Mutating a minibinder against TusC

The target is the tRNA 2-thiouridine(34) synthase TusC from Rheinheimera.

Target sequence: MKKIAVILSHSPFDGAISREAHDMIMALAAVEHQVTVIYQDAAVLQLLPIRRSAALGCKDYTPAQKLFELYEVAAVVADACALQLYQILPEQCLITVTVMSDQAIQALLAQQQHILRF

Starting binder: HHHHHGFETIEEIIDYFFELEAQLIKKYVKKFKGTTDKEETDKILDELEEESEKLNREFIKRLKEQ

Computed backbone of the complex, before any changes:
Amino acid sequence: MKKIAVILSHSPFDGAISREAHDMIMALAAVEHQVTVIYQDAAVLQLLPIRRSAALGCKDYTPAQKLFELYEVAAVVADACALQLYQILPEQCLITVTVMSDQAIQALLAQQQHILRF
Amino acid sequence: HHHHHGFETIEEIIDYFFELEAQLIKKYVKKFKGTTDKEETDKILDELEEESEKLNREFIKRLKEQ
Repeated sequence: MKKIAVILSHSPFDGAISREAHDMIMALAAVEHQVTVIYQDAAVLQLLPIRRSAALGCKDYTPAQKLFELYEVAAVVADACALQLYQILPEQCLITVTVMSDQAIQALLAQQQHILRF
Repeated sequence: HHHHHGFETIEEIIDYFFELEAQLIKKYVKKFKGTTDKEETDKILDELEEESEKLNREFIKRLKEQ
């Protein structure tokens, strides 16, 4: 068992990065690693339902984040500054997140054995 | 008749590297699904971190060449 932090930094509209990163989080949690997920920058938009246009035809993949709790992801954290920048309230998020300052996030990262950024 | 390279070239570089990053993540998801050995996990994570850093350095280099 390893303590692994996964930092998400991309918008849900930046191609397939965020979808593939969600698959990584679940793959690591499924083999019983202690995974901490941290949403920073535009990645906080992943916490909202996506209103697709018919022209895009894309399925909203963001509700699959509810599986993080089922897979026993150890912590789901959102950067307070990022939520404020995008005017997102925690109660608007698809999943429950712990809101942390930059300083709290740095302290959390210092406890991790691996840090992945997507 | 010709491209003024600043904006369109930068967008093309971004799209290219975003696709490469997505494929890198997908590759390593498959590697984790194919292993049950937790000691192997450290090696796979170290490889992913190294590949990701290399990709980011190439991305920054291409942006600076604009």

All structures here are computed, and so is every verdict on whether binding rises, falls or holds; nothing was measured.

True or false: E21→L in the binder strengthens binding over the reference, meaning the best design so far, here the starting one. Prediction: false; binding gets much weaker. In the binder's first helix, E21 rests against target I17. Leucine would seem a natural partner for isoleucine, yet the mutant has no reliable pose, and the contacts do not explain why.

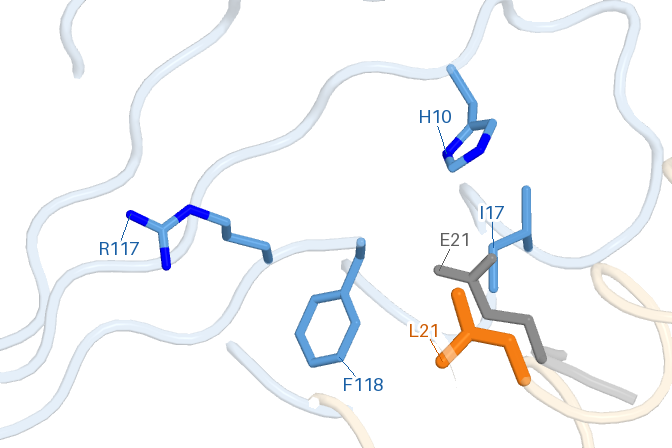
E21→L near target H10, I17, R117 and F118, with the old side chain gray, the new one orange and target residues blue. In every panel, a dashed line is a polar contact in that particular model; a bond that most other predictions lack is treated as absent in the text.

Does D46→S reduce binding to the target? Prediction: yes, sharply. D46, in the second helix, only grazes target H114, but with serine the binder cannot be placed with confidence. The lost negative charge may matter, though so faint a contact leaves the cause unclear.

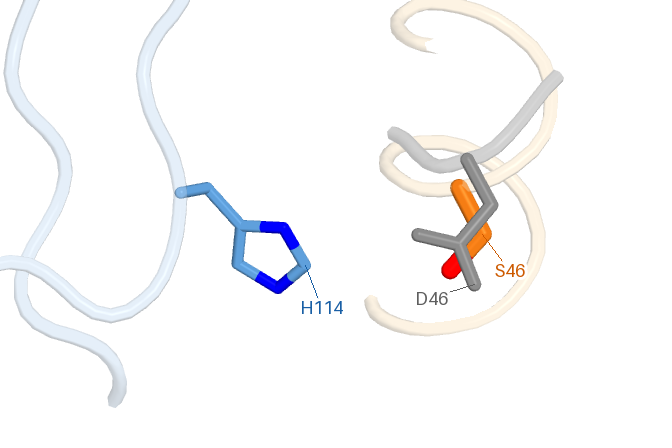
D46→S beside target H114.

Is V29→F likely to make the binder stickier? Prediction: no, likely far less sticky. V29 lies against D23 and M24 on a target helix, and the mutant finds no convincing pose. An aromatic ring may be too bulky for this spot.

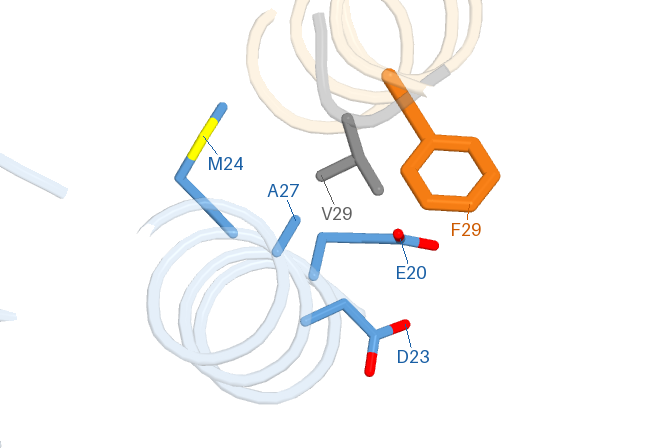
V29→F laid onto the reference pose, with target E20, D23, M24 and A27.

True or false: E21→L + K33→R + S52→N strengthens binding. Prediction: true, binding improves. L21 keeps the contact with target I17 and adds F118. N52, where serine made no lasting contact, hydrogen-bonds to the backbone of target R117 and leans on F118. R33 just brushes target D23 and A27. Elsewhere, binder K26 gains a salt bridge to target E20, while binder A22 slips off target A16 and I17. Since E21→L fares badly alone, its effect seems to depend on its companions, and no single mutation can take the credit. This mutant becomes the reference.

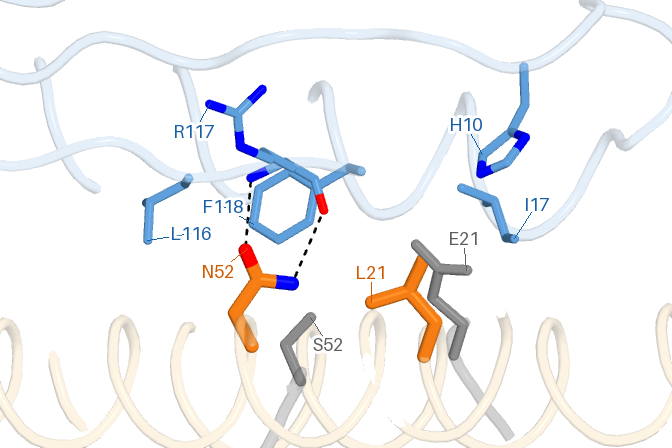
E21→L and S52→N with target H10, I17, L116, R117 and F118.

Does E49→M reduce binding? Prediction: yes, greatly. From the second helix, E49 hydrogen-bonds to H114 and the backbone of I115 on a target strand, and lies against H114 and L116. Methionine yields no dependable pose, perhaps because it puts a long nonpolar side chain where the strand offers polar partners.

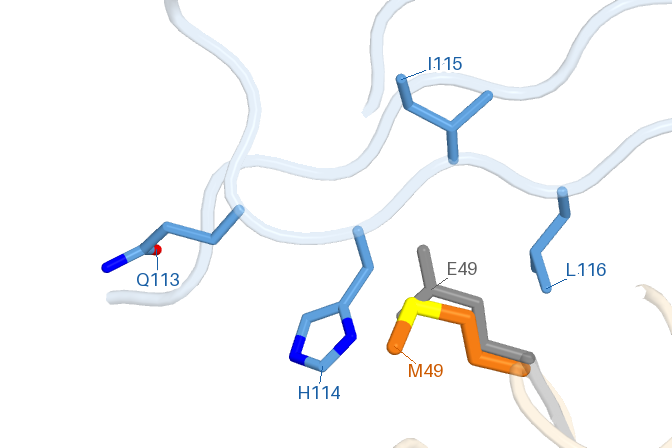
E49→M with target Q113, H114, I115 and L116.

Is L21→V + A22→H + R33→M likely to make the binder stickier? Prediction: no, likely much less sticky. In the reference, L21 covers target I17 and F118, while A22 and R33 hardly reach the target. The mutant has no trustworthy pose. Valine's shorter reach, histidine's polar ring or the loss of arginine's charge could each be responsible.

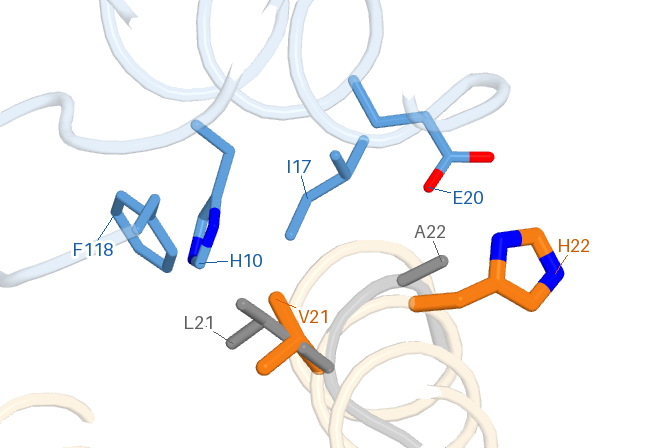
L21→V and A22→H with target H10, I17, E20 and F118.

True or false: A22→I strengthens binding. Prediction: true, and by a wide margin. Alanine only skims target E20, whereas isoleucine settles against target A16 and I17. Covering this nonpolar patch apparently outweighs the loss of the salt bridge between binder K26 and target E20. The mutation is kept, and this is now the reference.

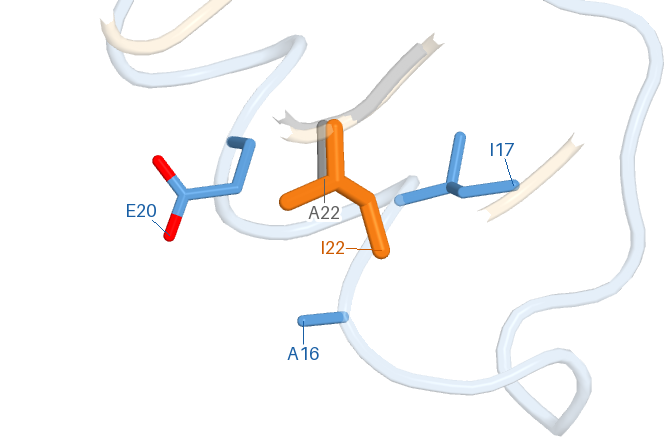
A22→I with target A16, I17 and E20.

Does F18→T + I25→A + E49→T reduce binding? Prediction: no, binding holds. F18 lies across target H10, D14 and I17; threonine still touches I17 and forms a hydrogen bond to H10. A25 retains target E20 and F118 but loses M24, and T49 keeps only its hydrogen bond to target H114. Binder V29 and N52 pick up target A27 and L116, so gains may offset losses. The reference stays.

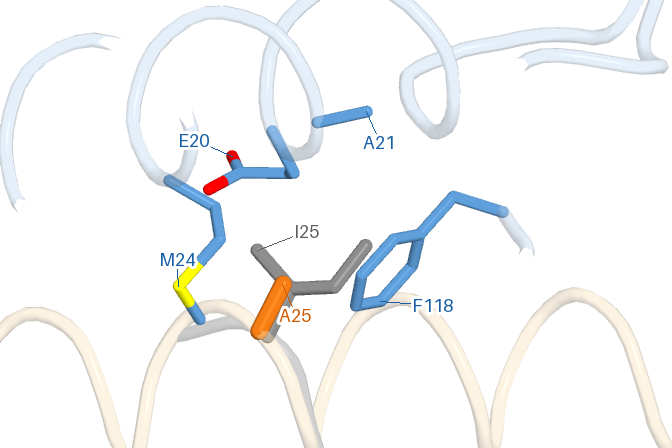
I25→A with target E20, A21, M24 and F118.

Is L48→V + N52→I + N56→E likely to make the binder stickier? Prediction: no, likely far less sticky. L48 spans target M24 and L116, and both asparagines hydrogen-bond to the backbone of target R117. No credible pose emerges for the mutant. Valine is shorter than leucine, and neither isoleucine nor glutamate has asparagine's side-chain hydrogen-bond donor, but these effects cannot be separated.

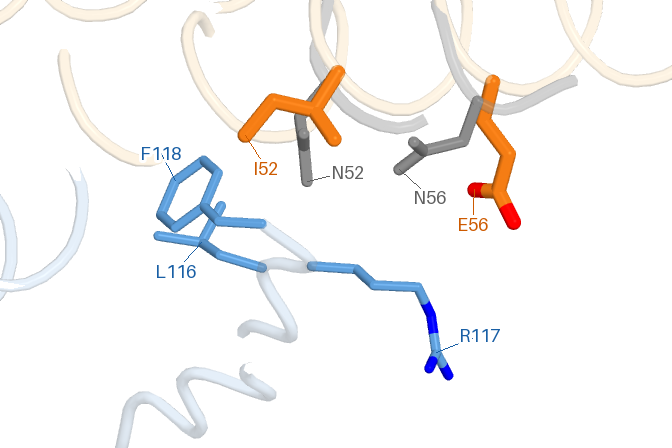
N52→I and N56→E laid onto the reference pose, with target L116, R117 and F118.

True or false: I25→A on its own strengthens binding. Prediction: false; binding gets much weaker. Alanine again touches target E20 and F118 but falls short of M24, and the salt bridge that binder R33 makes with target D23 in the reference disappears. Isoleucine probably fills space between the target's helix and its last residue. The same mutation is tolerated alongside F18→T + E49→T, so something in that pair seems to compensate.

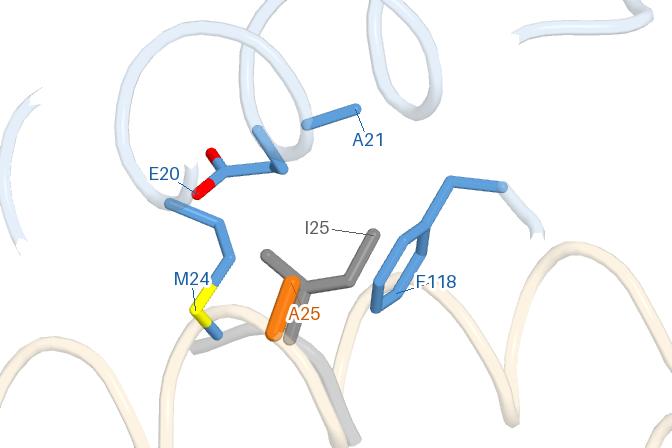
I25→A as a single mutation, with target E20, A21, M24 and F118.

Does E49→T on its own reduce binding? Prediction: no, it stays about level. Threonine keeps the hydrogen bond to target H114 while giving up the I115 backbone and the packing on H114 and L116; binder V29 gains target A27. A small polar side chain appears sufficient here. The reference is unchanged.

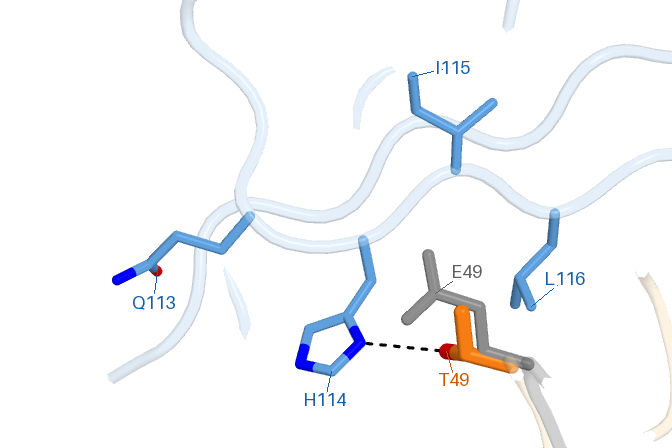
E49→T with target Q113, H114, I115 and L116.

Is V29→G + E49→V + N56→E likely to make the binder stickier? Prediction: no, likely much less sticky. G29 leaves target D23 and scarcely meets M24, and glycine also tends to destabilize helices. V49 sits against target H114 and L116 but makes none of glutamate's hydrogen bonds. E56 trades a backbone hydrogen bond for a salt bridge with target R117, and binder D46 forms one with target K2. These new charge pairs seem not to repay the losses, which include the R33 salt bridge to target D23.

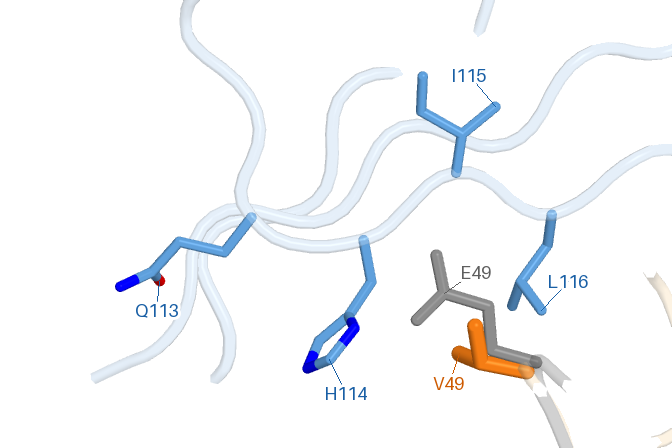
E49→V with target Q113, H114, I115 and L116.

True or false: K26→Y + F32→L + N56→Q strengthens binding. Prediction: false; binding drops steeply. In the reference, K26 rests on target E20, F32 covers target M24 and L28, and N56 bonds to the target R117 backbone. The mutant's placement is too uncertain to read. A lost charge, a smaller hydrophobic group or a longer amide might each contribute.

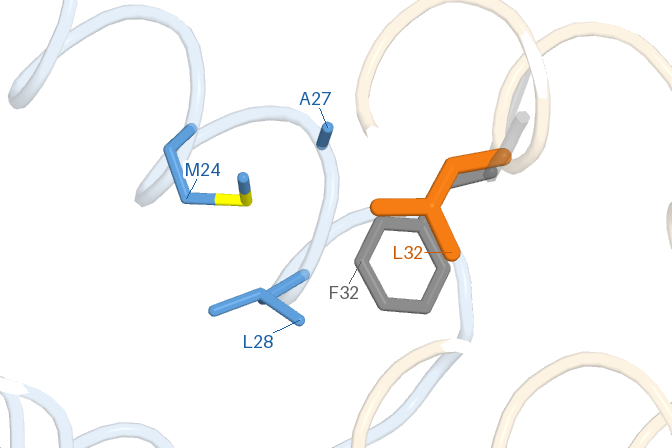
F32→L laid onto the reference pose, with target M24, A27 and L28.

Does F32→T reduce binding? Prediction: yes, severely. Phenylalanine reaches target M24 and L28, whereas threonine makes no persistent contact. Binder L21 also leaves target I17, and R33 loses its salt bridge to target D23. The large ring probably helps seat the whole first helix.

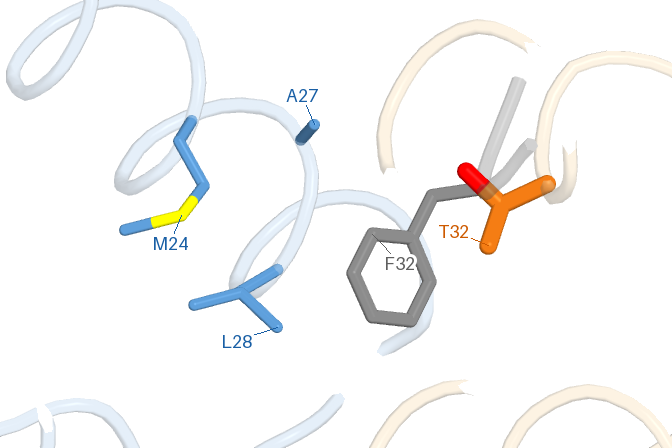
F32→T with target M24, A27 and L28.

Is F18→W + K38→R + L45→V likely to make the binder stickier? Prediction: no, likely far less sticky. W18 keeps phenylalanine's contacts and adds a hydrogen bond to target H10. R38, like the lysine before it, only grazes target M1. V45 still meets target I4 and H114 but no longer K2. The shorter side chain at 45 is a suspect, as is tryptophan's bulk, but these modest contact changes do not explain so large a drop.

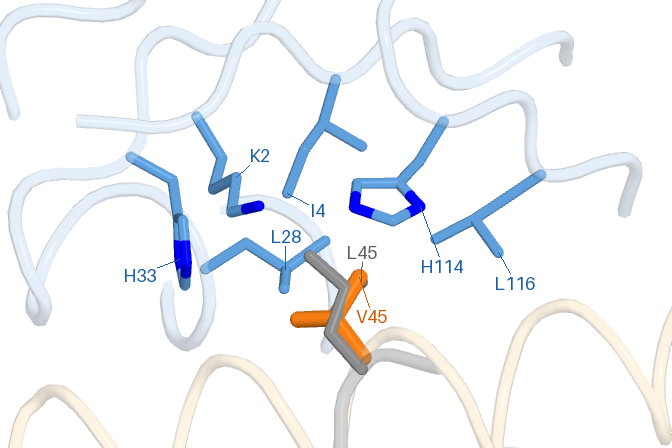
L45→V with target K2, I4, L28, H33, H114 and L116.

True or false: E8→K strengthens binding. Prediction: false; binding is essentially unchanged. Position 8 sits in a binder loop, and neither side chain holds any contact with the target, which probably explains why reversing the charge matters so little. The reference stays.

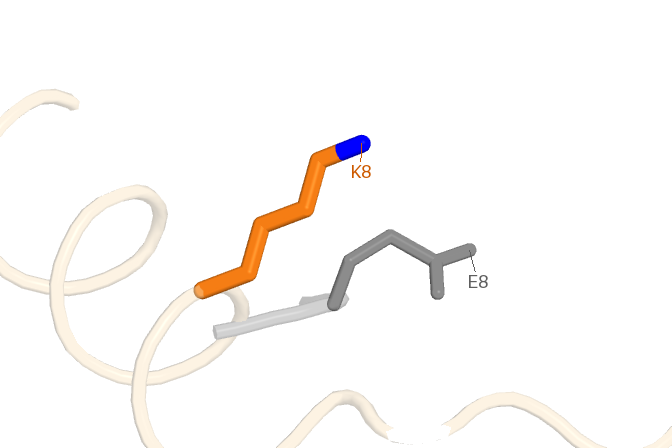
E8→K with the old binder laid onto the new pose and no target residue close enough to draw.

Does E49→D reduce binding? Prediction: no, binding holds. The shorter acid keeps the hydrogen bond to target H114 and still lies against H114 and L116. It misses the target I115 backbone, a bond that again looks dispensable. The reference keeps E49.

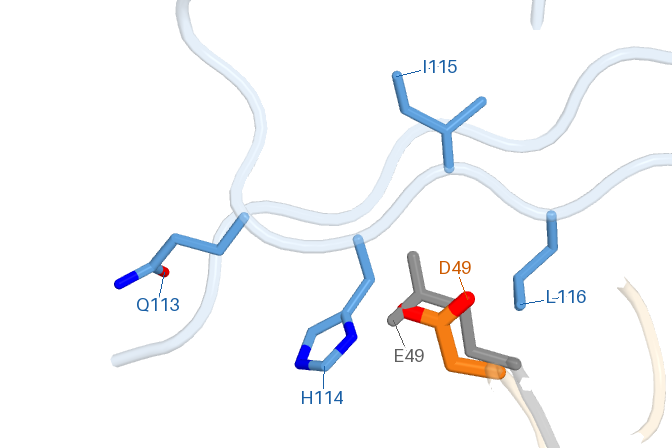
E49→D with target Q113, H114, I115 and L116.

Is E49→R likely to make the binder stickier? Prediction: no, likely much less sticky. Arginine loses target L116 and the I115 backbone but still hydrogen-bonds to H114, so that bond alone is not enough. Since threonine tolerates the same losses, arginine's bulk or positive charge is the likelier problem, on a target face that carries K2 and R117.

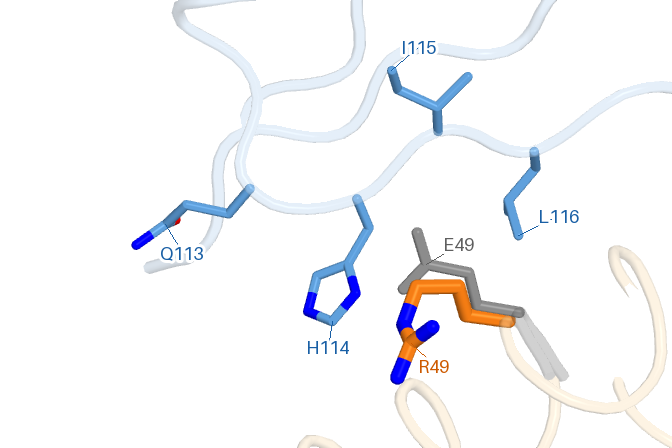
E49→R with target Q113, H114, I115 and L116.

True or false: K26→Y on its own strengthens binding. Prediction: false; binding gets weaker. Tyrosine stays against target E20 and adds a hydrogen bond to it. However, binder V29 and R33 lose target D23, and binder N52 shifts from target F118 to L116. Lysine's positive charge may suit this acidic stretch better than a neutral ring.

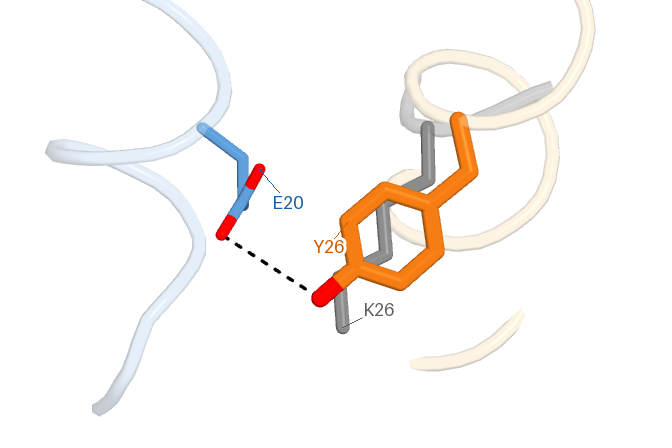
K26→Y beside target E20.

The best design overall is the standing reference, which carries E21→L + A22→I + K33→R + S52→N. It has a confidently modelled interface and is predicted to bind far better than the starting binder.

Final binder: HHHHHGFETIEEIIDYFFELLIQLIKKYVKKFRGTTDKEETDKILDELEEENEKLNREFIKRLKEQ

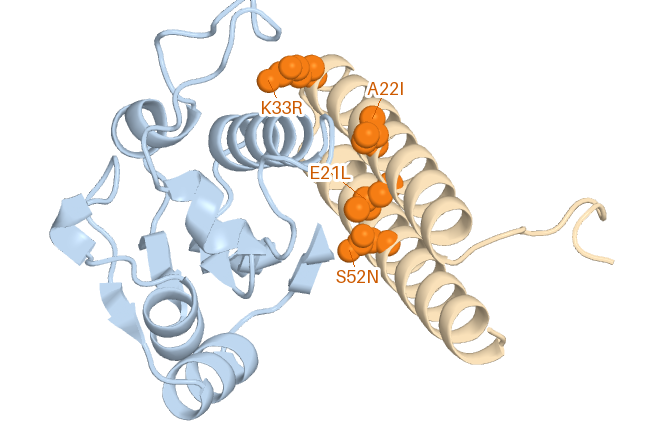
The final complex, with the target pale blue, the binder pale orange and side chains that differ from the start as orange spheres.

Along the binder's first helix, the predictions favor hydrophobic side chains fitted to the target's nonpolar surface: I22 on target A16 and I17, I25 on M24 and F118, the compact V29 on M24, and the large F32 on M24 and L28. Binder F18 and L21 also cover target I17, though leucine at 21 is favored only with its companion mutations. Positive side chains, K26 and R33, face the target's acidic E20 and D23.

Along the second helix, the favored design keeps leucines at 45 and 48 over target I4, M24 and L116, and asparagines at 52 and 56 to bond with the target R117 backbone; the evidence for these comes only from combined mutations. Position 49 does best with an acidic or small polar side chain facing target H114, and aspartate is preferred to serine at 46.

The predictions argue against shrinking 25 or 32 on their own, putting an aromatic ring at 26 or 29, and placing methionine or arginine at 49. They also give little reason to trade existing contacts for an extra hydrogen bond or salt bridge: the clearest single gain comes from covering target A16 and I17 with isoleucine.